# Nanobody variants against PRTRC system protein C

The target was PRTRC system protein C from Bacteroidota.

Target sequence: MLLAKQLVREFILDDNGQKITLSDPESNWSVQAVLNFYSNTYPILTTAKVSEPVIIDGTILYRFESAIGTKG

Starting nanobody, numbered sequentially along the chain: QVQLVESGGGLVQAGGSLRLSCAASGRISSSYIFGWFRQAPGKERDIVAAISWSSGSTYYADSVKGRFTISRDNAKNTVYLQMNSLKPEDTAVYYCNAKDVNPPYGKPSESWGQGTQVTVSS

The predicted pose of the binder on its target:
Amino acid sequence: MLLAKQLVREFILDDNGQKITLSDPESNWSVQAVLNFYSNTYPILTTAKVSEPVIIDGTILYRFESAIGTKG
Amino acid sequence: QVQLVESGGGLVQAGGSLRLSCAASGRISSSYIFGWFRQAPGKERDIVAAISWSSGSTYYADSVKGRFTISRDNAKNTVYLQMNSLKPEDTAVYYCNAKDVNPPYGKPSESWGQGTQVTVSS
Repeated sequence: MLLAKQLVREFILDDNGQKITLSDPESNWSVQAVLNFYSNTYPILTTAKVSEPVIIDGTILYRFESAIGTKG
Repeated sequence: QVQLVESGGGLVQAGGSLRLSCAASGRISSSYIFGWFRQAPGKERDIVAAISWSSGSTYYADSVKGRFTISRDNAKNTVYLQMNSLKPEDTAVYYCNAKDVNPPYGKPSESWGQGTQVTVSS
């Protein structure tokens, strides 16, 4: 049995340059499951994509990027 | 899931350097995070460094910042830990870890190597 300290996840909704930080509702969910969970609260996430993970300040950061705000 | 084999450990004098390698086999997706952890006798296993497979972004524990460098070679499926200015308190078994929290196939997974001993003598 391993007692390893793990990096935690954070999720960012980026809406036209305005960042909304979303907590991790369940650490054993896939990131896609987290996105689906929050899409019930933030309808803009219904068509969002999940970014690749980036490690920042000891956290694993995922962005939920709307098709409107990311690129053409 | 992936299998991990560490190498490069050994005995070195304080102030010396070692380079650890972690060879990964199996399917590695872009969502993988690789890490080096260490465990000294009687202590918990602690994170040393981590790297995102896709972005190359990194994390270092405060105790190793400026002395250790994690890197990856995507073509060789290998993650490295360059350890410089080694101190006796760096003595531990070093473990490679691979974690996929958003896999395209199957459940999130975590894999560990069997570890490689690093001993730093004064």

All structures and outcomes described here were computed, and none was measured experimentally.

## 1. Ser109Leu

Ser109Leu, in the binder's CDR3, was predicted to be tolerated, with no clear gain over the starting nanobody. Neither serine nor leucine made a steady contact with the target, although the hydrogen bond from binder Lys99 to target Gln6 disappeared. The starting nanobody remained the parent sequence, meaning the best design so far and the basis for the next mutant.

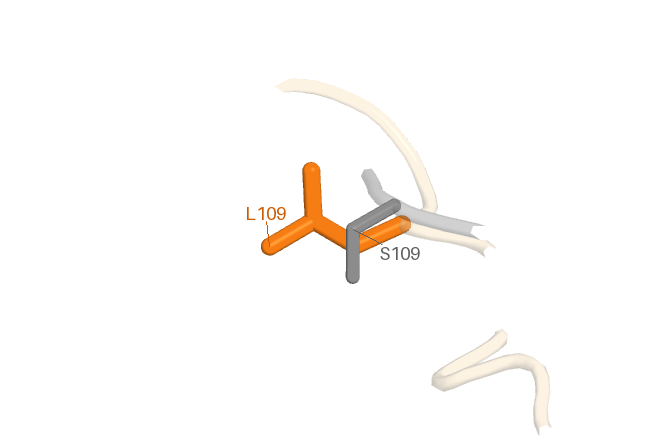
Ser109Leu with the old side chain in gray and the new one in orange; target residues, blue in these close-ups, are too distant to appear here. In every panel, a dashed line is a polar contact in that particular model; only those that persist from model to model count as bonds in the text.

## 2. Ile51Tyr, Val101Pro and Asn102Ser

Ile51Tyr in CDR2, together with Val101Pro and Asn102Ser in CDR3, was expected to enhance affinity. Binder position 51 only grazed target Ile55 with either side chain. Val101 had rested against target Tyr62, whereas Pro101 formed a hydrogen bond through its backbone to target Arg9. Ser102 kept the asparagine's contact with target Val31 and also reached Tyr62, while binder Ser52 gained packing against target Ile55.

Proline may have stiffened the loop in a useful shape, but the contributions could not be separated. All three changes were carried forward.

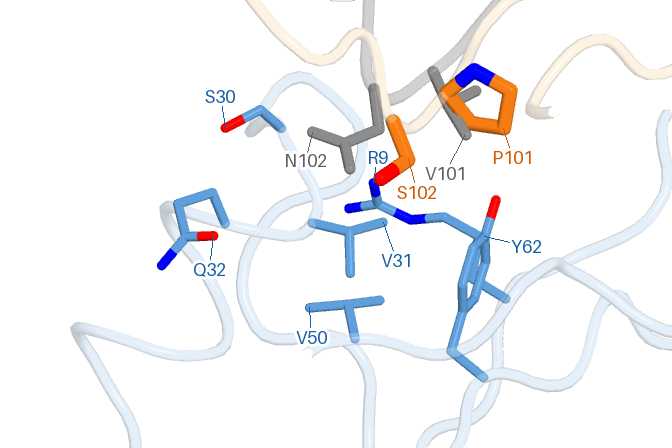
Val101Pro and Asn102Ser near target Arg9, Ser30, Val31 and Tyr62.

## 3. Pro108Leu

The modelled interface improved with Pro108Leu in CDR3. The proline had lain against target Trp29 and Ser30; the leucine packed against target Asn28 and made a backbone-to-backbone hydrogen bond with it. Proline lacks an amide hydrogen, so replacing it plausibly allowed this pairing.

Nearby, binder Pro101 gained contact with target Val31 and Tyr62, and the Pro103 backbone bonded to target Ser30, although binder Ser102 left Val31. This mutant became the parent sequence.

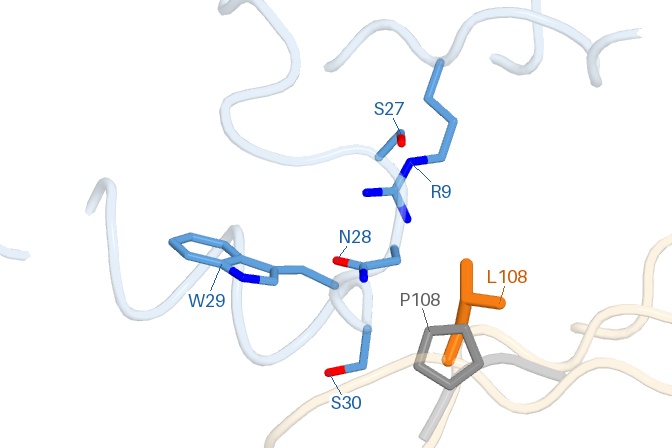
Pro108Leu beside target Asn28, Trp29 and Ser30.

## 4. Lys107Phe

The CDR3 mutant Lys107Phe was predicted to bind more weakly. Lysine had packed against target Asn28, but phenylalanine only brushed Asn28 and Ser30. Hydrogen bonds from the backbones of binder Pro103 and Gly106 to target Ser30 were lost, as was the one between binder Leu108 and target Asn28. The bulky, nonpolar ring may have disturbed the way CDR3 lay along this polar loop, and Lys107 was kept.

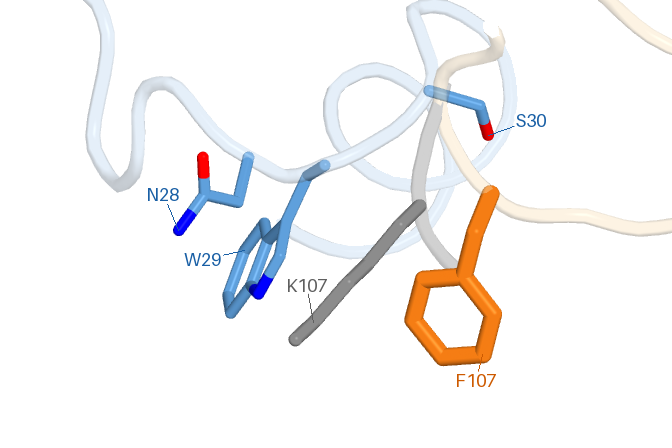
Lys107Phe next to target Asn28, Trp29 and Ser30.

## 5. Ser52Tyr and Tyr105Lys

Combining Ser52Tyr in CDR2 with Tyr105Lys in CDR3 was predicted to be severely damaging. No reliable binding arrangement emerged. In the parent sequence, Ser52 had hydrogen-bonded to the backbone of target Pro53 and packed against Ile55, while Tyr105 had hardly met target Ser30. Crowding by a large ring at position 52 seemed the likelier cause, though the pair did not isolate it. Neither change was retained.

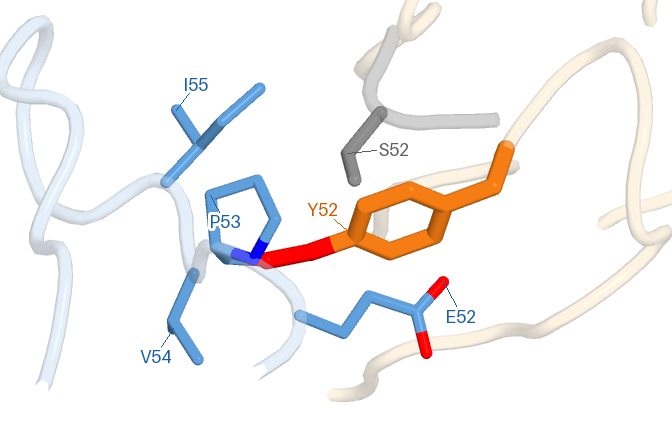
Ser52Tyr with target residues Glu52 to Ile55.

## 6. Ala50Trp

Ala50Trp in CDR2 was expected to reduce affinity sharply. The alanine had made only light contact with target Leu7 and Ile55, and with tryptophan the complex could not be modelled with confidence. Although those neighbours are hydrophobic, the space beside them was probably too small for an indole ring. Ala50 stayed.

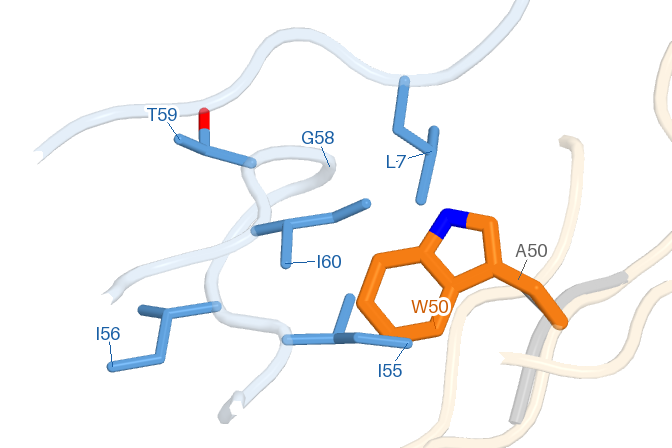
Ala50Trp laid onto the parent sequence's pose, near target Leu7, Ile55 and Ile60.

## 7. Ile33Thr and Ser55Thr

With Ile33Thr in CDR1 and Ser55Thr in CDR2, the modelled interface deteriorated greatly. Ile33 had packed against a hydrophobic patch formed by target Pro53, Ile55 and Ile60. The smaller, more polar threonine only skimmed Pro53 and Ile60, and the binder shifted on the target. Thr55 preserved the serine's hydrogen bond to the Pro53 backbone, which suggested, without proving, that lost packing at position 33 mattered more. Both changes were dropped.

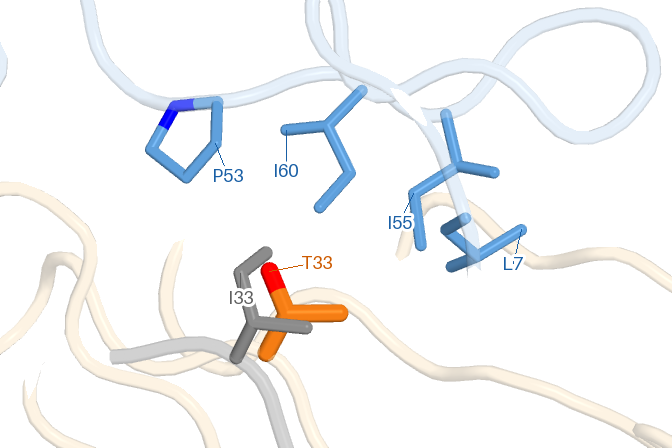
Ile33Thr facing target Leu7, Pro53, Ile55 and Ile60.

## 8. Pro103Asn and Leu108Met

The CDR3 pair Pro103Asn and Leu108Met was predicted to weaken binding. Asn103 kept the backbone hydrogen bond to target Ser30 but lost the proline's packing there. Met108 reproduced the leucine's packing and backbone bond with target Asn28, and framework Phe37 gained contact with target Ala4. Lost packing or a more flexible loop might have explained the decline, but neither change could be blamed alone. The parent sequence stood.

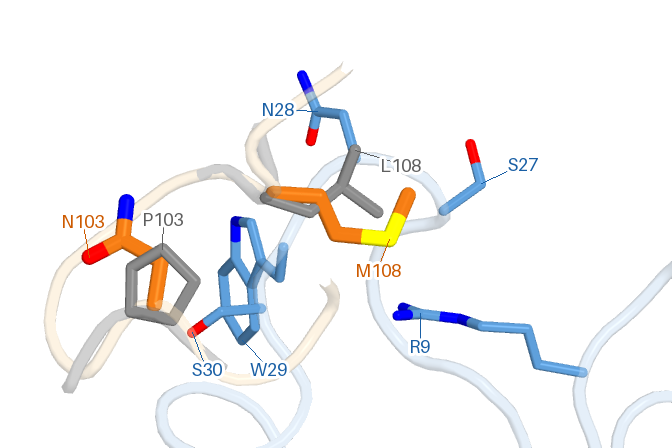
Pro103Asn and Leu108Met along target residues Ser27 to Ser30.

## 9. Ser31Asn and Pro101Ser

Ser31Asn in CDR1 with Pro101Ser in CDR3 was expected to reduce affinity. Binder position 31 stayed at the fringe of target Glu52 and Pro53. Ser101 kept the proline's backbone pairing with target Val31 and its contact with Tyr62, adding a hydrogen bond to that tyrosine, but no longer packed against Val31.

Binder Ser54 gained a hydrogen bond to target Glu52, while Pro103 lost its bond to target Ser30 and Lys107 its packing on target Asn28. The new polar contacts apparently did not compensate for a less snug CDR3, and the mutant was set aside.

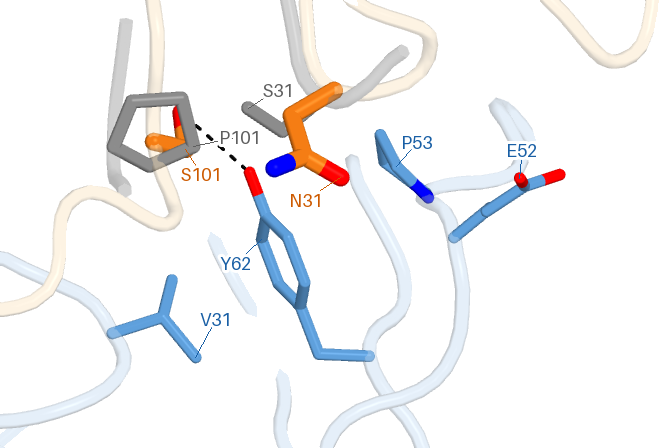
Ser31Asn and Pro101Ser with target Val31, Glu52, Pro53 and Tyr62.

## 10. Ser31Val

Ser31Val in CDR1 left predicted affinity essentially unchanged. Valine packed against target Pro53, which serine had only grazed, and binder Ser54 again bonded to target Glu52. These additions, seemingly at the rim of the interface, brought no clear benefit, so Ser31 was retained.

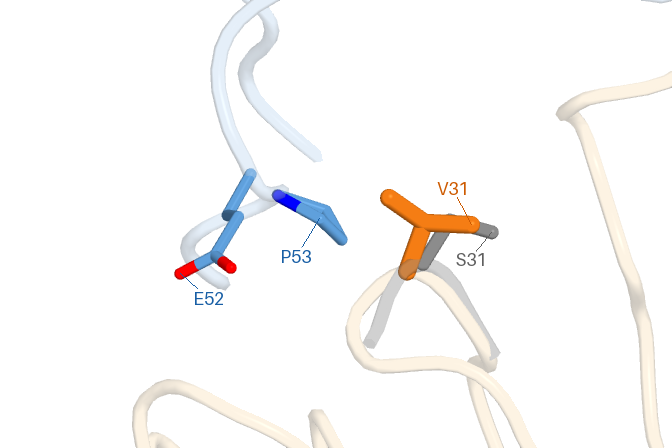
Ser31Val beside target Glu52 and Pro53.

## 11. Ser109Leu

Ser109Leu, now made in the parent sequence from mutant 3, was predicted to be advantageous. Binder position 109 still had no steady target contact, but neighbouring Leu108 gained packing against target Trp29. The effect was presumably indirect, through the shape of CDR3. The same change had been neutral in mutant 1, so its value appeared to depend on the surrounding sequence. Leu109 was carried forward.

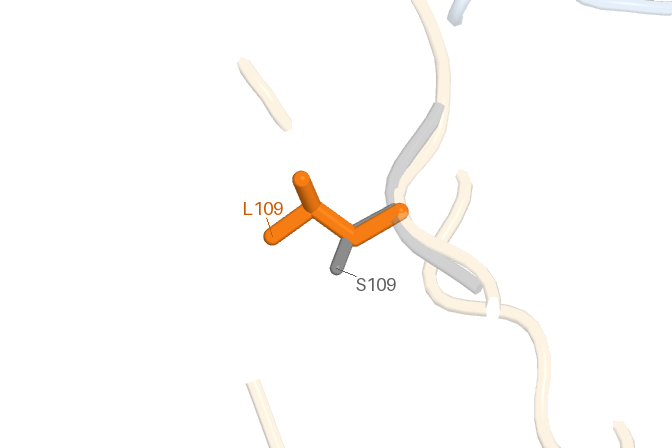
Ser109Leu, with no target residue near enough to be drawn.

## 12. Pro101Thr and Leu108Pro

The CDR3 mutant carrying Pro101Thr and Leu108Pro was predicted to bind far more weakly. Thr101 kept the backbone pairing with target Val31 and hydrogen-bonded to Tyr62, but gave up packing against both. Pro108 lay against target Asn28, Trp29 and Ser30, yet lacked the backbone bond to Asn28, consistent with its missing amide hydrogen.

Binder Lys99 also lost its bond to target Gln6, and target Ser30 lost both its packing with Pro103 and its backbone bond with Gly106. The two changes together seemed to loosen much of CDR3, and neither was kept.

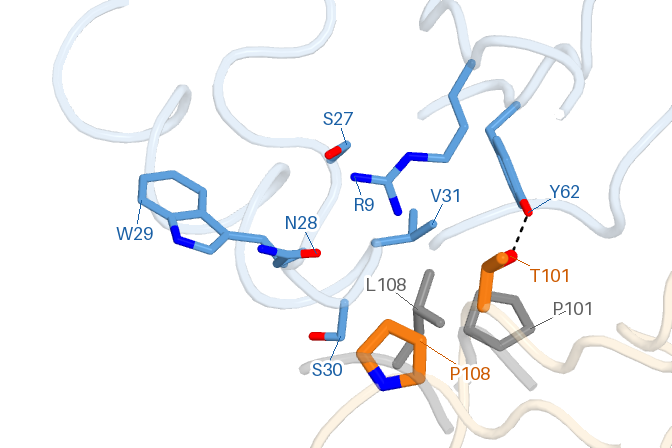
Pro101Thr and Leu108Pro near target Asn28, Trp29, Ser30, Val31 and Tyr62.

## 13. Ser52Glu

On its own, Ser52Glu in CDR2 was expected to reduce affinity drastically. No credible pose remained to replace the one in which serine bonded to the backbone of target Pro53 and touched Ile55. Glutamate is longer and normally cannot donate a hydrogen bond to a backbone carbonyl; its charge may also have sat poorly near target Glu52. The binder kept its serine.

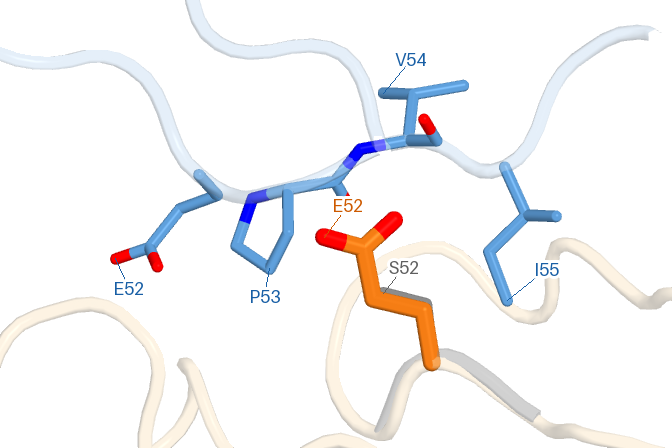
Ser52Glu laid onto the parent sequence's pose, against target residues Glu52 to Ile55.

## 14. Asn97Val and Lys99Gln

Asn97Val and Lys99Gln, at the base of CDR3, were together predicted to give tighter binding. Asn97 had had no steady target contact, and Lys99 had hydrogen-bonded to target Gln6. Both new side chains packed against target Leu3 as the binder shifted position. Framework Phe37 gained contact with target Leu2 and Leu3, and the backbone of binder Ser31 bonded to target Glu52.

In exchange, binder Arg45 lost its backbone pairing with target Lys5, Pro101 its packing on target Tyr62, and Pro103 its bond to target Ser30. A less polar, uncharged surface plausibly suited the leucines of the target's N-terminal helix. The pair was adopted into the parent sequence.

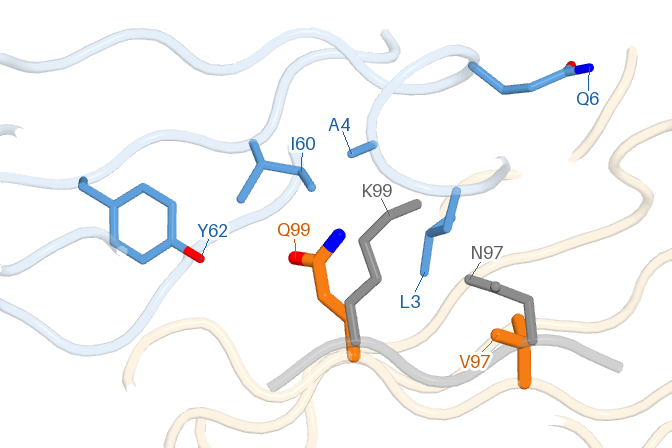
Asn97Val and Lys99Gln facing target Leu3, Ala4 and Gln6.

## 15. Ser52Arg

Ser52Arg in CDR2 was predicted to be highly damaging. The serine's contacts with target Pro53 and Ile55 gave way to a complex with no dependable pose. Since positive and negative replacements had fared alike, size seemed a better explanation than the sign of the charge. The change was discarded.

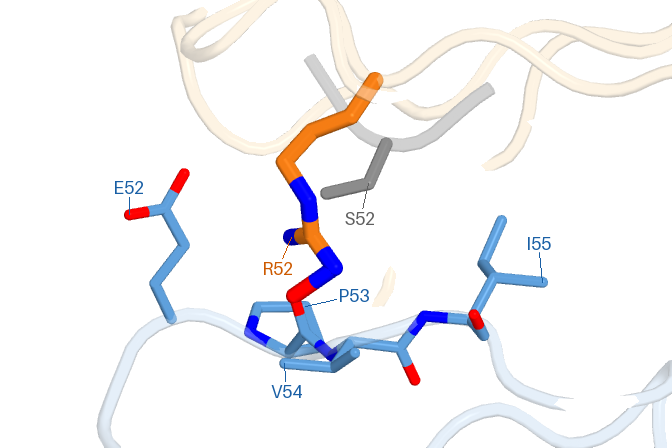
Ser52Arg alongside target Glu52, Pro53, Val54 and Ile55.

## 16. Gln99Ile and Lys107Ser

The modelled interface deteriorated when Gln99Ile and Lys107Ser were combined in CDR3. Isoleucine packed against target Leu3 as glutamine had, and binder position 107 remained in slight contact with target Asn28, Trp29 and Ser30. However, binder Glu110 lost its packing on Leu3 and its hydrogen bond to the backbone of target Ala4. The branched isoleucine may have disturbed this neighbour, though the serine could not be ruled out. The parent sequence was retained.

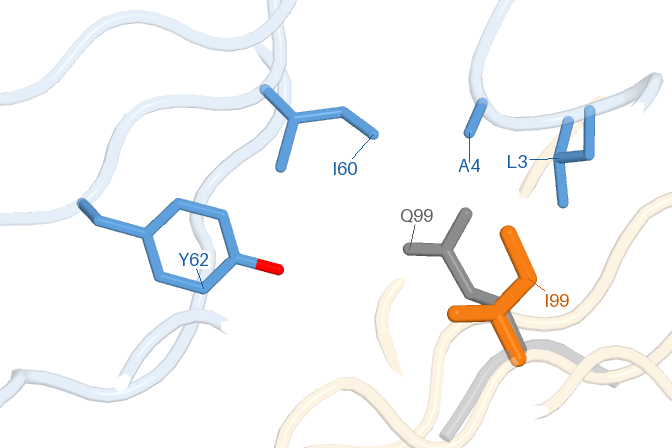
Gln99Ile near target Leu3, Ala4, Ile60 and Tyr62.

## 17. Ile33Arg, Ser52Gln and Leu108Met

Ile33Arg, Ser52Gln and Leu108Met, one in each CDR, were expected to reduce affinity severely. The mutant could not be placed reliably on the target. Arginine put a charge where Ile33 had covered target Pro53, Ile55 and Ile60, and glutamine again enlarged binder position 52; either might have sufficed. Leu108 had contacted target Met1 and Asn28, and methionine had preserved the Asn28 contacts in mutant 8, making it a less likely cause. None was carried forward.

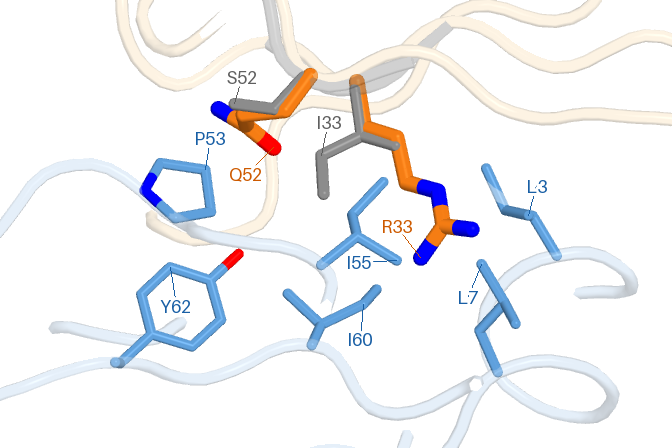
Ile33Arg and Ser52Gln laid onto the parent sequence's pose, near target Pro53, Ile55 and Ile60.

## 18. Lys107His

Lys107His in CDR3 was predicted to be tolerated, with about the same affinity. Histidine packed against target Asn28 and Trp29, which lysine by now only brushed. Its smaller, polar ring may have suited this loop better than phenylalanine had in an earlier background, but without a clear gain Lys107 stayed.

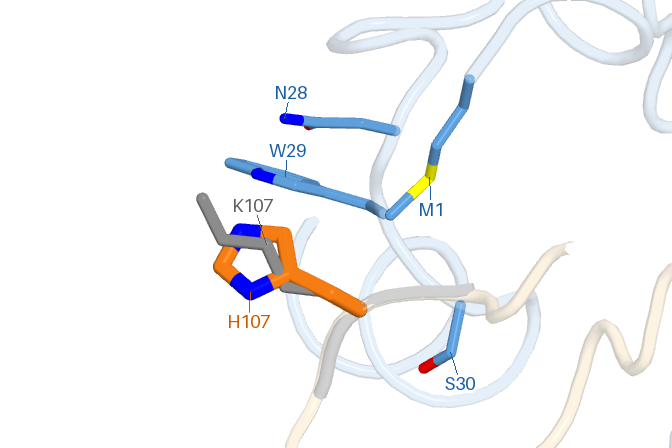
Lys107His with target Met1, Asn28, Trp29 and Ser30.

## What the predictions favored

Mutant 14 was the best design overall and was predicted to bind far more tightly than the starting nanobody, with a confidently modelled interface. It carried Ile51Tyr, Asn97Val, Lys99Gln, Val101Pro, Asn102Ser, Pro108Leu and Ser109Leu.

Final sequence: QVQLVESGGGLVQAGGSLRLSCAASGRISSSYIFGWFRQAPGKERDIVAAYSWSSGSTYYADSVKGRFTISRDNAKNTVYLQMNSLKPEDTAVYYCVAQDPSPPYGKLLESWGQGTQVTVSS

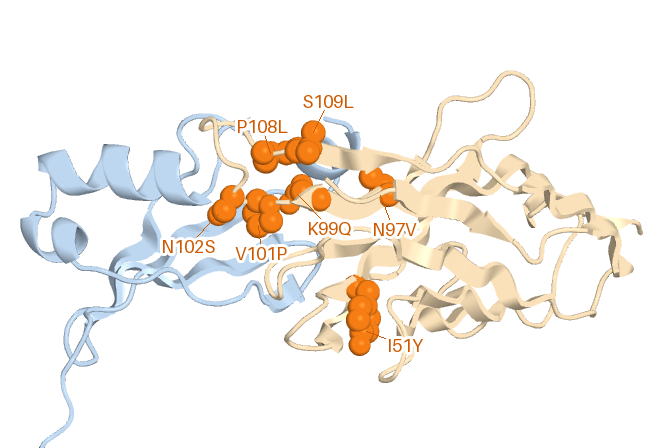
The final complex, with the target in pale blue, the binder in pale orange and side chains that differ from the start as orange spheres.

Around target Pro53, Ile55 and Ile60, the predictions favored hydrophobic Ile33 and small CDR2 side chains. Binder Ser52, Ser55 and Ser57 hydrogen-bonded to the target backbone, Ser30 bonded to target Glu52, and Tyr59 rested on target Leu7 and Gly58.

Along target Asn28 to Val31, they favored backbone pairing through binder Pro101, Gly106 and Leu108. Position 108 appeared to need an amide hydrogen and a side chain able to pack, while Leu109 seemed to help indirectly.

At target Leu2 and Leu3, they favored a largely nonpolar surface of binder Phe37, Val97 and Trp112, with uncharged Gln99 alongside and Glu110 bonding to the helix backbone.

The predictions argued against enlarging binder Ser52, or placing tryptophan at 50, phenylalanine at 107 or proline at 108. Polar replacements for Ile33 or Pro101 also looked unfavorable, although these were only tried alongside other changes.